Interviewer: The target is a putative restriction endonuclease domain-containing protein from Pirellulaceae: MNDVIGGRIGDSGAVRESDDTSYRLMTAEEYQVAQGLPPSSELIQGKVVAMNQPSISHGAICLEIAYLLKVHCKKHECGTVFGNDAGILVRRDPDSVRGADVAYCSYQRMPKEKVPDSYDAPAPEVVFEVLSKTDRWSQTHIKIGEYLGIDVLVVCVVDPKQRTVRLFRGDGSDTVLTENDTIELPEIQPTFQAKVSEFFT

The starting nanobody, numbered sequentially along its chain, is: QVKLEESGGGLVQAGGSLRLSCAASGSISSLNRTGWFRQAPGKEREFVADIVGSRGFKYYADSVKGRFTIYRDNYKNTVYLQMNSLKPEDTAVYYCNANRYGSRDDYWGQGTQVTVSS

In silico complex, binder last:
């Protein structure tokens, strides 16, 4: 239980361990280069957590959202669209790295020629999270709070079962959009618009 | 370990108010999320409200938005649910629920009954 040797030599920011079963909490930097990780994972408060592979329908919805955003951003040269569980550093000490389903980061926050390879990058303005059948509200709200806490401007939670999008903003507002509504995201400039039903096609 | 203890439930007429309290035995600031679920007889447990992170982001179910307010008092180590304009459909057992930093597991209180009479 008690580790006779305190701290690991040579690890910047890795000094830590204070408890009885102890195990070093992993930094985002250590996580990025770690060997033997699950095929899909996140770093949650210093611990690697395996994630289930998404369903085909989840992947199709994510791809459609990314497509609509990418078309807009190529036309207007207004930012970088990324997904595929790209790691976003949402917390330090202990560190958390979340895999985003789809995200947009303006060129103002992240210049086109300076897209970093590290998880410690400028926060995107917009994150989309597509719910799976196993998602719990407690875990979803934790992720929303983490994103808003690093100055993501809007988190768009897409519910494939209800065919809705709920928009969470840092002022505490949330708005539910149904399939027949148009999503409008002025956080993307010029304003991105799409009918919600397009995400599910 | 964290223990959660609810109080403040009771019987109230429609249109009335109640305030529920959830006291944590450890520091409430060690919890990543604290909130409330409710369960009416014969129904599945449903989300009501929570407060998340050190900045205290608040979220509400649509059925209670504008009527219920969640807030946290770190000094008293307690999360409160102010319930106004209560309706008979708010009748349920209300459970405090929390997540600790570094854990995916939920902690649950024993529940407190809220009954709204017409």
């Amino acid at each position: 239980m008690n580790d006779v040797i305190g701290g690991r030599i040579g690890d910047s920011g890795a000094v830590r361990e204070s408890d009885d079963t102890s195990y070093r909490l992993m930094t985002a930097e250590e996580y990025q280069v770690a060997q033997g990780l699950p095929p899909s994972s996140e770093l949650i408060q210093g611990k690697v957590v395996a994630m289930n592979q998404p369903s085909i329908s989840h992947g199709a919805i994510c791809l459609e959202i990314a497509y609509l955003l990418k078309v807009h951003c190529k036309k207007h040269e207004c930012g970088t669209v990324f997904g595929n569980d790209a790691g976003i550093l949402v917390r330090r000490d202990p560190d958390s790295v979340r895999g985003a389903d789809v995200a947009y980061c303006s060129y103002q926050r992240m210049p086109k020629e300076k897209v970093p390879d590290s998880y410690d990058a400028p926060a995107p303005e917009v994150v989309f999270e597509v719910l799976s059948k196993t998602d719990r509200w407690s875990q979803t709200h934790i992720k929303i709070g983490e994103y808003l806490g690093i100055d993501v401007l809007v988190v768009c939670v897409v519910d494939p079962k209800q065919r809705t999008v709920r928009l969470f903003r840092g002022d505490g507002s949330d708005t539910v959009l149904t399939e027949n509504d148009t999503i409008e995201l002025p956080e993307i400039q010029p304003t991105f618009q799409a009918k919600v039903s397009e995400f599910f096609t | 370990q964290v223990k959660l203890e609810e109080s403040g439930g009771g019987l109230v007429q429609a249109g009335g108010s109640l305030r529920l309290s959830c006291a944590a035995s450890g520091s409430i600031s060690s919890l990543n999320r604290t909130g409330w679920f409710r369960q009416a007889p014969g129904k599945e447990r449903e989300f009501v409200a929570d407060i998340v992170g050190s900045r205290g982001f608040k979220y509400y179910a649509d059925s209670v938005k504008g009527r219920f307010t969640i807030y946290r008092d770190n000094y008293k180590n307690t999360v409160y649910l102010q319930m106004n304009s209560l309706k008979p459909e708010d009748t349920a057992v209300y459970y405090c629920n929390a997540n600790r930093y570094g854990s995916r597991d939920d902690y649950w209180g024993q529940g407190t009954q809220v009954t709204v009479s017409s």

Designer: Every structure and every effect on binding here comes from computation, not measurement.

Interviewer: The binder's Tyr59, in CDR2, rests against the target's His141, Ile144 and Phe168. Imagine changing only that, with Tyr59Glu. How does affinity compare?

Designer: It is predicted to be lower, so the starting design remains the incumbent. The variant has no reliable pose. A charged carboxylate is probably a poor replacement for a ring on this largely nonpolar patch.

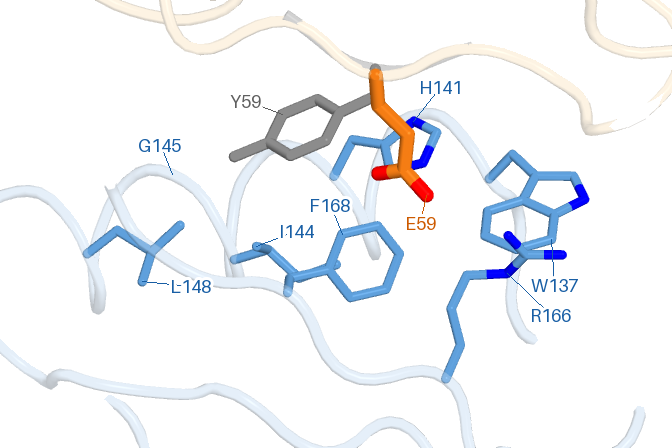
Tyr59Glu near the target's His141, Ile144 and Phe168, with the old side chain gray, the new one orange and target residues blue. Each close-up shows one of several predicted models, with close polar atoms joined by dashes; only those that persist from model to model count as bonds in the text.

Interviewer: In CDR3, Tyr101 lies against the target's Gln45 and Arg91. Does Tyr101Ala reduce binding?

Designer: No, predicted binding increases, and this becomes the incumbent. The pose shifts, leaving Ala101 only grazing the target's Ile44, Arg98, Gln139 and Ile142. The binder's Asn99 and Arg104 also lose packing against target Ile142 and Val49, respectively. Contacts don't explain the gain, though removing a bulky ring may let the loop settle better.

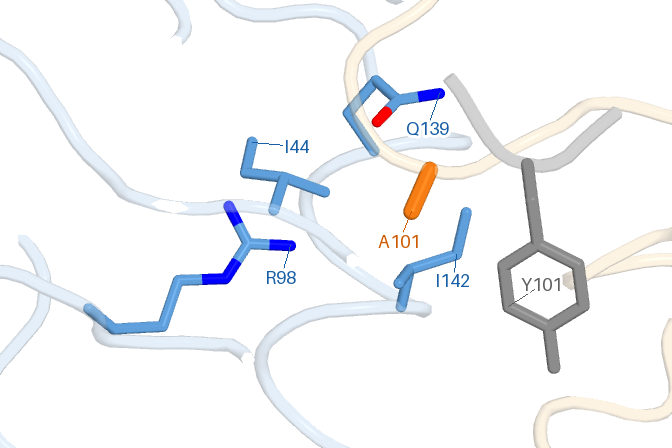
Tyr101Ala with the target's Ile44, Arg98, Gln139 and Ile142.

Interviewer: Next is Gly53Ile + Arg55Asp + Arg104Tyr. In CDR2, Gly53 has no steady contact, while Arg55 touches target Gly149 and hydrogen-bonds to its backbone. The backbone of CDR3's Arg104 bonds to target Arg136. Would it be true to say these substitutions impair recognition?

Designer: True, modelled recognition is severely impaired, and no convincing pose emerges. Aspartate cannot donate a hydrogen bond as Arg55 can, which may matter, but the three effects can't be separated.

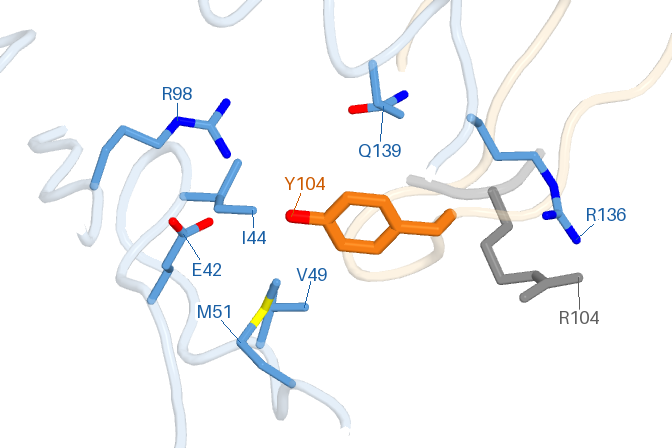
Arg104Tyr with target residues including Val49, Arg98, Arg136 and Gln139.

Interviewer: The backbone of CDR3's Gly102 hydrogen-bonds to target Gln139. Is binding preserved in the Gly102Trp variant?

Designer: No, predicted binding falls sharply, and the placement becomes uncertain. I infer that this part of the loop cannot accommodate so large a side chain while staying close to the target.

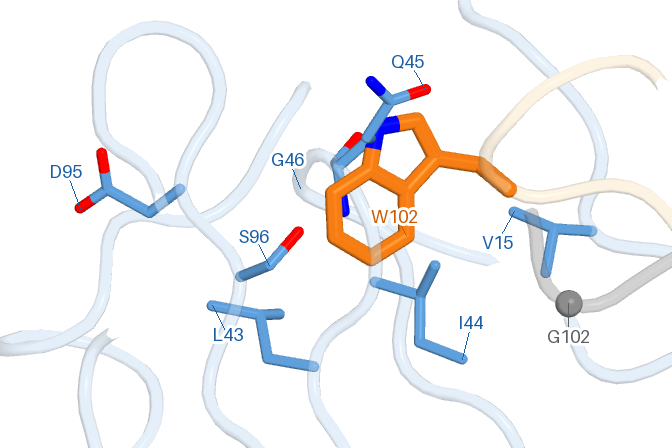
Gly102Trp with target residues including Leu43, Ile44 and Gln45.

Interviewer: CDR1's Arg33 packs against the target's Trp137, Ser138 and Ile142. In CDR3, Asn99 brushes target Arg136, Ser138 and Gln139, and Ala101 has only its light contacts. Is Arg33Tyr + Asn99Gly + Ala101Gly enhancing, neutral or detrimental?

Designer: Detrimental, by prediction, with no dependable pose. Two extra glycines could make CDR3 too flexible, but this variant doesn't isolate any one substitution.

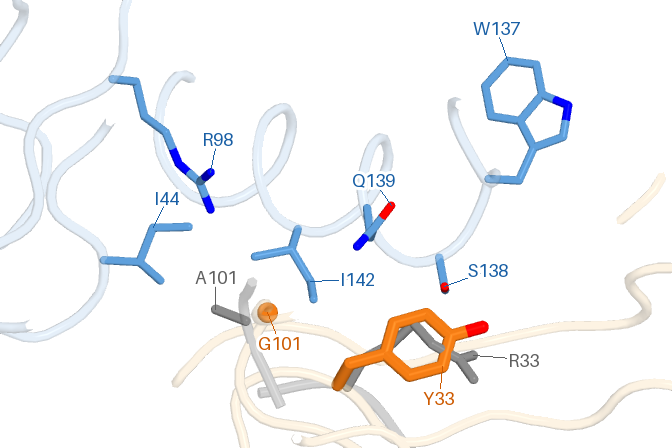
Arg33Tyr and Ala101Gly with target residues including Trp137, Ser138, Gln139 and Ile142.

Interviewer: In CDR2, Asp50 touches and hydrogen-bonds to target His141, and Val52 sits against target His141 and Ile142. The backbone of CDR3's Ser103 bonds to target Gln139. How does Asp50Tyr + Val52Phe + Ser103Asn compare with the incumbent?

Designer: Its expected affinity is much lower, and it finds no settled pose. Two new rings may crowd the target helix at His141, and the aspartate's hydrogen bond is given up. That is only an inference from a combined change.

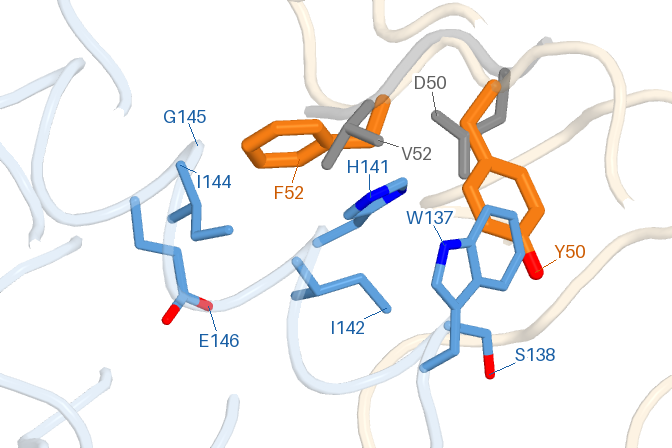
Val52Phe and Asp50Tyr with target residues including His141 and Ile142.

Interviewer: Tyr59 retains its packing and now also hydrogen-bonds to the backbone of target Gly145. Asn99 makes only glancing contacts, and the backbone of its neighbor Arg100 bonds to target Gln139. Does Tyr59Arg + Asn99Pro + Arg100Lys reduce binding?

Designer: Yes, the predicted reduction is large, and no pose is trustworthy. Arginine brings charge to the patch the ring covered, and proline constrains the CDR3 backbone. Either could contribute, and the lysine can't be cleared.

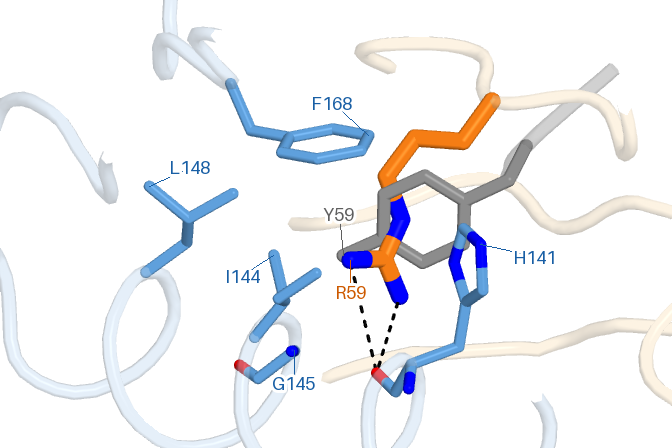
Tyr59Arg with the target's His141, Ile144, Gly145, Leu148 and Phe168.

Interviewer: Asp50 bonds to target His141, while Arg100 and Gly102 both make backbone bonds to target Gln139. Suppose I claim Asp50Ala + Arg100Lys + Gly102Met impairs recognition. True?

Designer: True in the model, and by a wide margin. The complex has no well-defined arrangement. Alanine cannot make the side-chain bond to His141, and methionine adds bulk where tryptophan fared poorly, but the blame can't be apportioned.

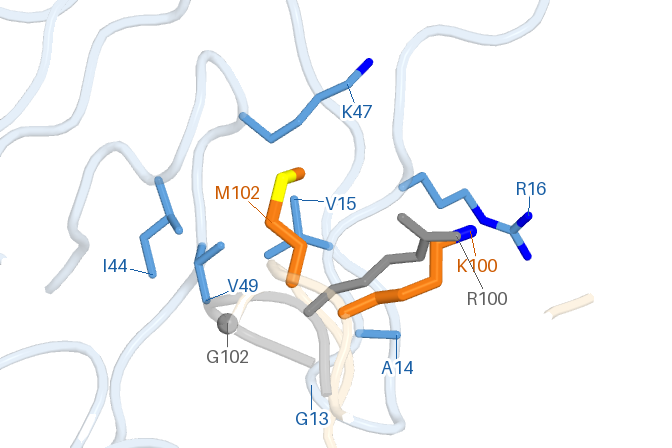
Gly102Met and Arg100Lys with target residues including Ile44, Lys47 and Val49.

Interviewer: Now take Tyr59Phe + Asn99Asp + Gly102Ser. Tyr59 has its packing and its bond to target Gly145, Asn99 its faint contacts, and Gly102 its backbone bond to target Gln139. Is binding preserved?

Designer: Preserved and greatly improved, according to the prediction, so all three enter the incumbent. Phe59 still covers the target's His141, Ile144 and Phe168, without the bond to Gly145. Asp99 hydrogen-bonds to target Gln139, while Ser102 loses that bond and just brushes target Ile44. Keeping the ring while adding a hydrogen-bond acceptor at 99 plausibly helps, though no substitution earns the credit alone.

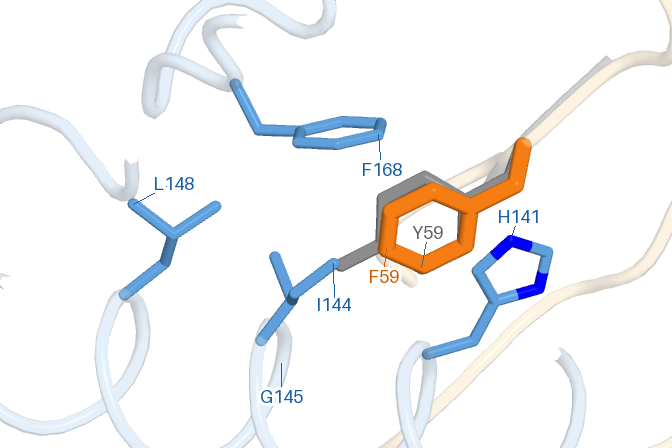
Tyr59Phe with the target's His141, Ile144, Gly145, Leu148 and Phe168.

Interviewer: With Asp99 bonded to target Gln139, how would you classify Asp99Lys: enhancing, neutral or detrimental?

Designer: Strongly detrimental to computed affinity. The binder adopts a different pose, with Lys99 forming a salt bridge to target Asp93. The original site, near target Arg136, probably disfavors a positive charge, and the new salt bridge doesn't compensate.

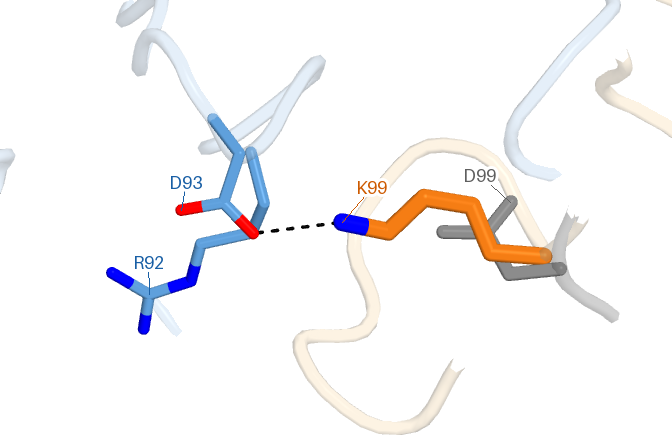
Asp99Lys with the target's Arg92 and Asp93.

Interviewer: Val52 sits against the target's His141 and Ile142. Imagine a version differing only by Val52Trp. What happens to affinity?

Designer: It is predicted to be far lower, with no credible pose. Valine seems to fill a tight space beside the helix, which tryptophan would overfill. That also fits the earlier variant containing phenylalanine here.

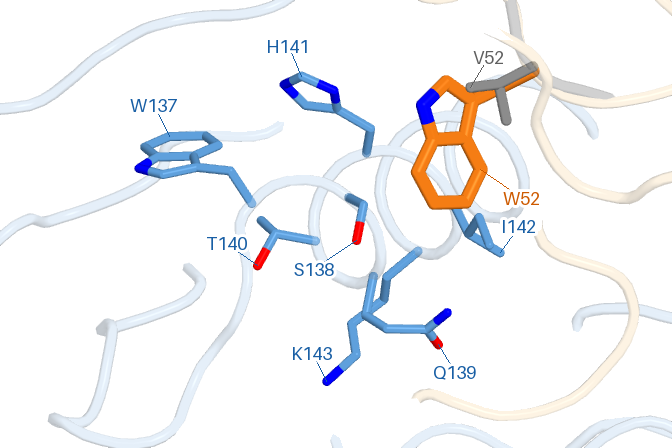
Val52Trp with target residues including Ser138, His141 and Ile142.

Interviewer: Phe59 covers the target's His141, Ile144 and Phe168. Does Phe59Leu reduce binding?

Designer: Yes, modelled binding drops greatly. Leu59 still reaches His141 and Phe168 but misses Ile144. The pose shifts, and the binder's Asp50 no longer packs against His141. Hydrophobicity alone appears insufficient, and a broad, flat ring may be needed to span the patch.

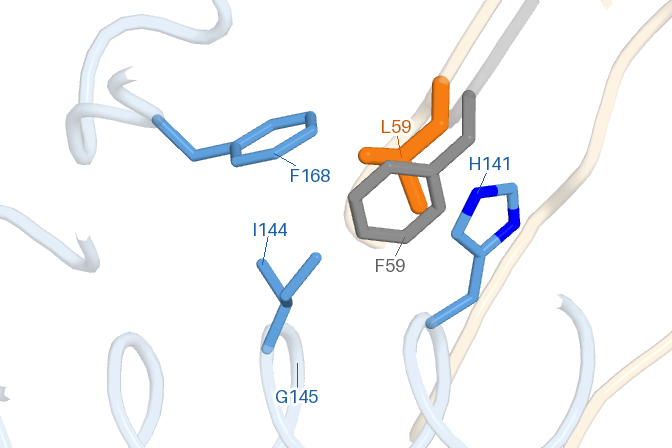
Phe59Leu with the target's His141, Ile144, Gly145 and Phe168.

Interviewer: Starting from that same ring and its three contacts, is it true that Phe59Gln would impair recognition?

Designer: True, predicted recognition suffers badly, and the binder can't be placed with confidence. Glutamine is polar and flexible, so it likely cannot supply the same packing surface. Only aromatic residues have done well here.

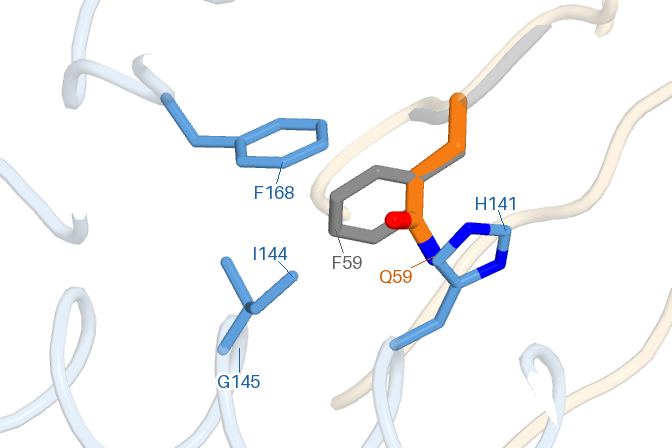
Phe59Gln with the target's His141, Ile144, Gly145 and Phe168.

Interviewer: In the incumbent, Arg33 lies against the target's Ser138 and Ile142. Is binding preserved with Arg33Tyr alone?

Designer: Preserved and improved in the prediction, making this the incumbent. Tyr33 touches the same two residues, and the binder's Asp99 gains packing against Ser138. A rigid ring may fit the helix surface better than a flexible, charged chain. The earlier loss with this substitution therefore probably reflects the accompanying glycines or the different background.

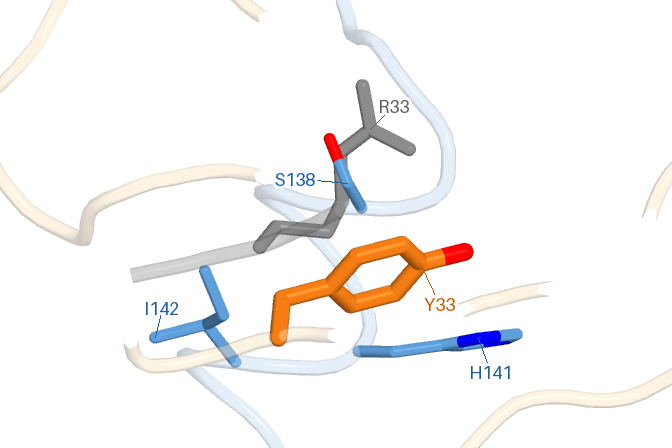
Arg33Tyr with the target's Ser138, His141 and Ile142.

Interviewer: Ser103 now hydrogen-bonds through its backbone to target Arg136. Is Ser103Asp enhancing, neutral or detrimental?

Designer: Predicted to be about neutral, so the incumbent stays. Asp103 only skims the target's Lys47 and Arg136, without a salt bridge. The binder's Asp99 and Ala101 gain contact with target Ile142, while Arg100 loses its backbone bond to target Gln139 and Ala101 leaves target Gln45. These changes may roughly cancel.

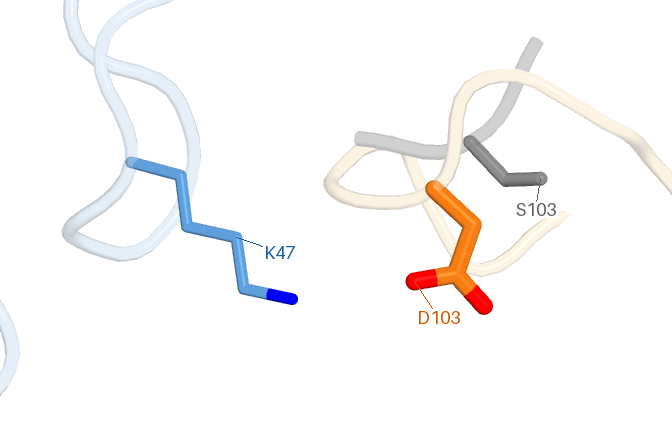
Ser103Asp with the target's Lys47.

Interviewer: Which design comes out best overall?

Designer: The one carrying Arg33Tyr + Tyr59Phe + Asn99Asp + Tyr101Ala + Gly102Ser. It has a confidently modelled interface and is predicted to bind far better than the start. Its sequence is: QVKLEESGGGLVQAGGSLRLSCAASGSISSLNYTGWFRQAPGKEREFVADIVGSRGFKFYADSVKGRFTIYRDNYKNTVYLQMNSLKPEDTAVYYCNADRASSRDDYWGQGTQVTVSS

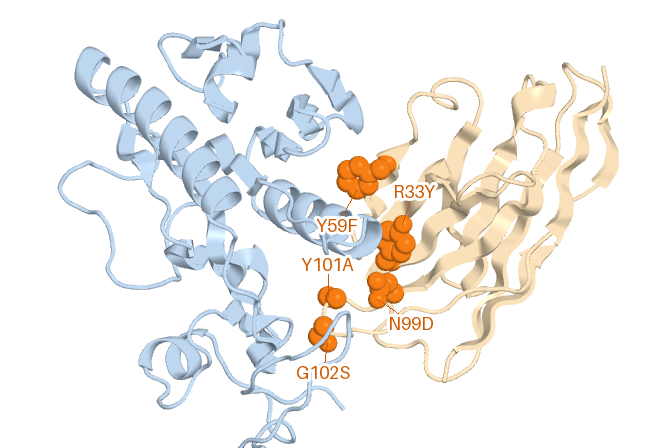
The whole final complex, with the target pale blue, the binder pale orange and side chains that differ from the start as orange spheres.

Interviewer: What does this target want from a binder?

Designer: The predictions favor close packing along the target helix from Ser138 to Gly149. Binder position 59 needs an aromatic ring over target His141, Ile144 and Phe168, and tyrosine at 33 suits target Ser138 and Ile142. Compact Val52 and hydrogen-bonding Asp50 meet His141, alongside framework Phe47. The binder's Arg55 and Phe57 cover the helix's far end, while framework Asp62 and Lys65 form salt bridges with target Arg166 and Asp174, respectively. Of those supporting residues, only Val52 is tested alone.

In CDR3, the predictions favor aspartate at 99, which in the final model pairs with target Arg136 and hydrogen-bonds to target Ser138 and Gln139. They also favor small residues at 101 and 102, in a loop whose backbone bonds to Arg136 and Gln139. They argue against bulk at 52, 101 or 102, a positive charge at 99, and any of the nonaromatic replacements tried at 59.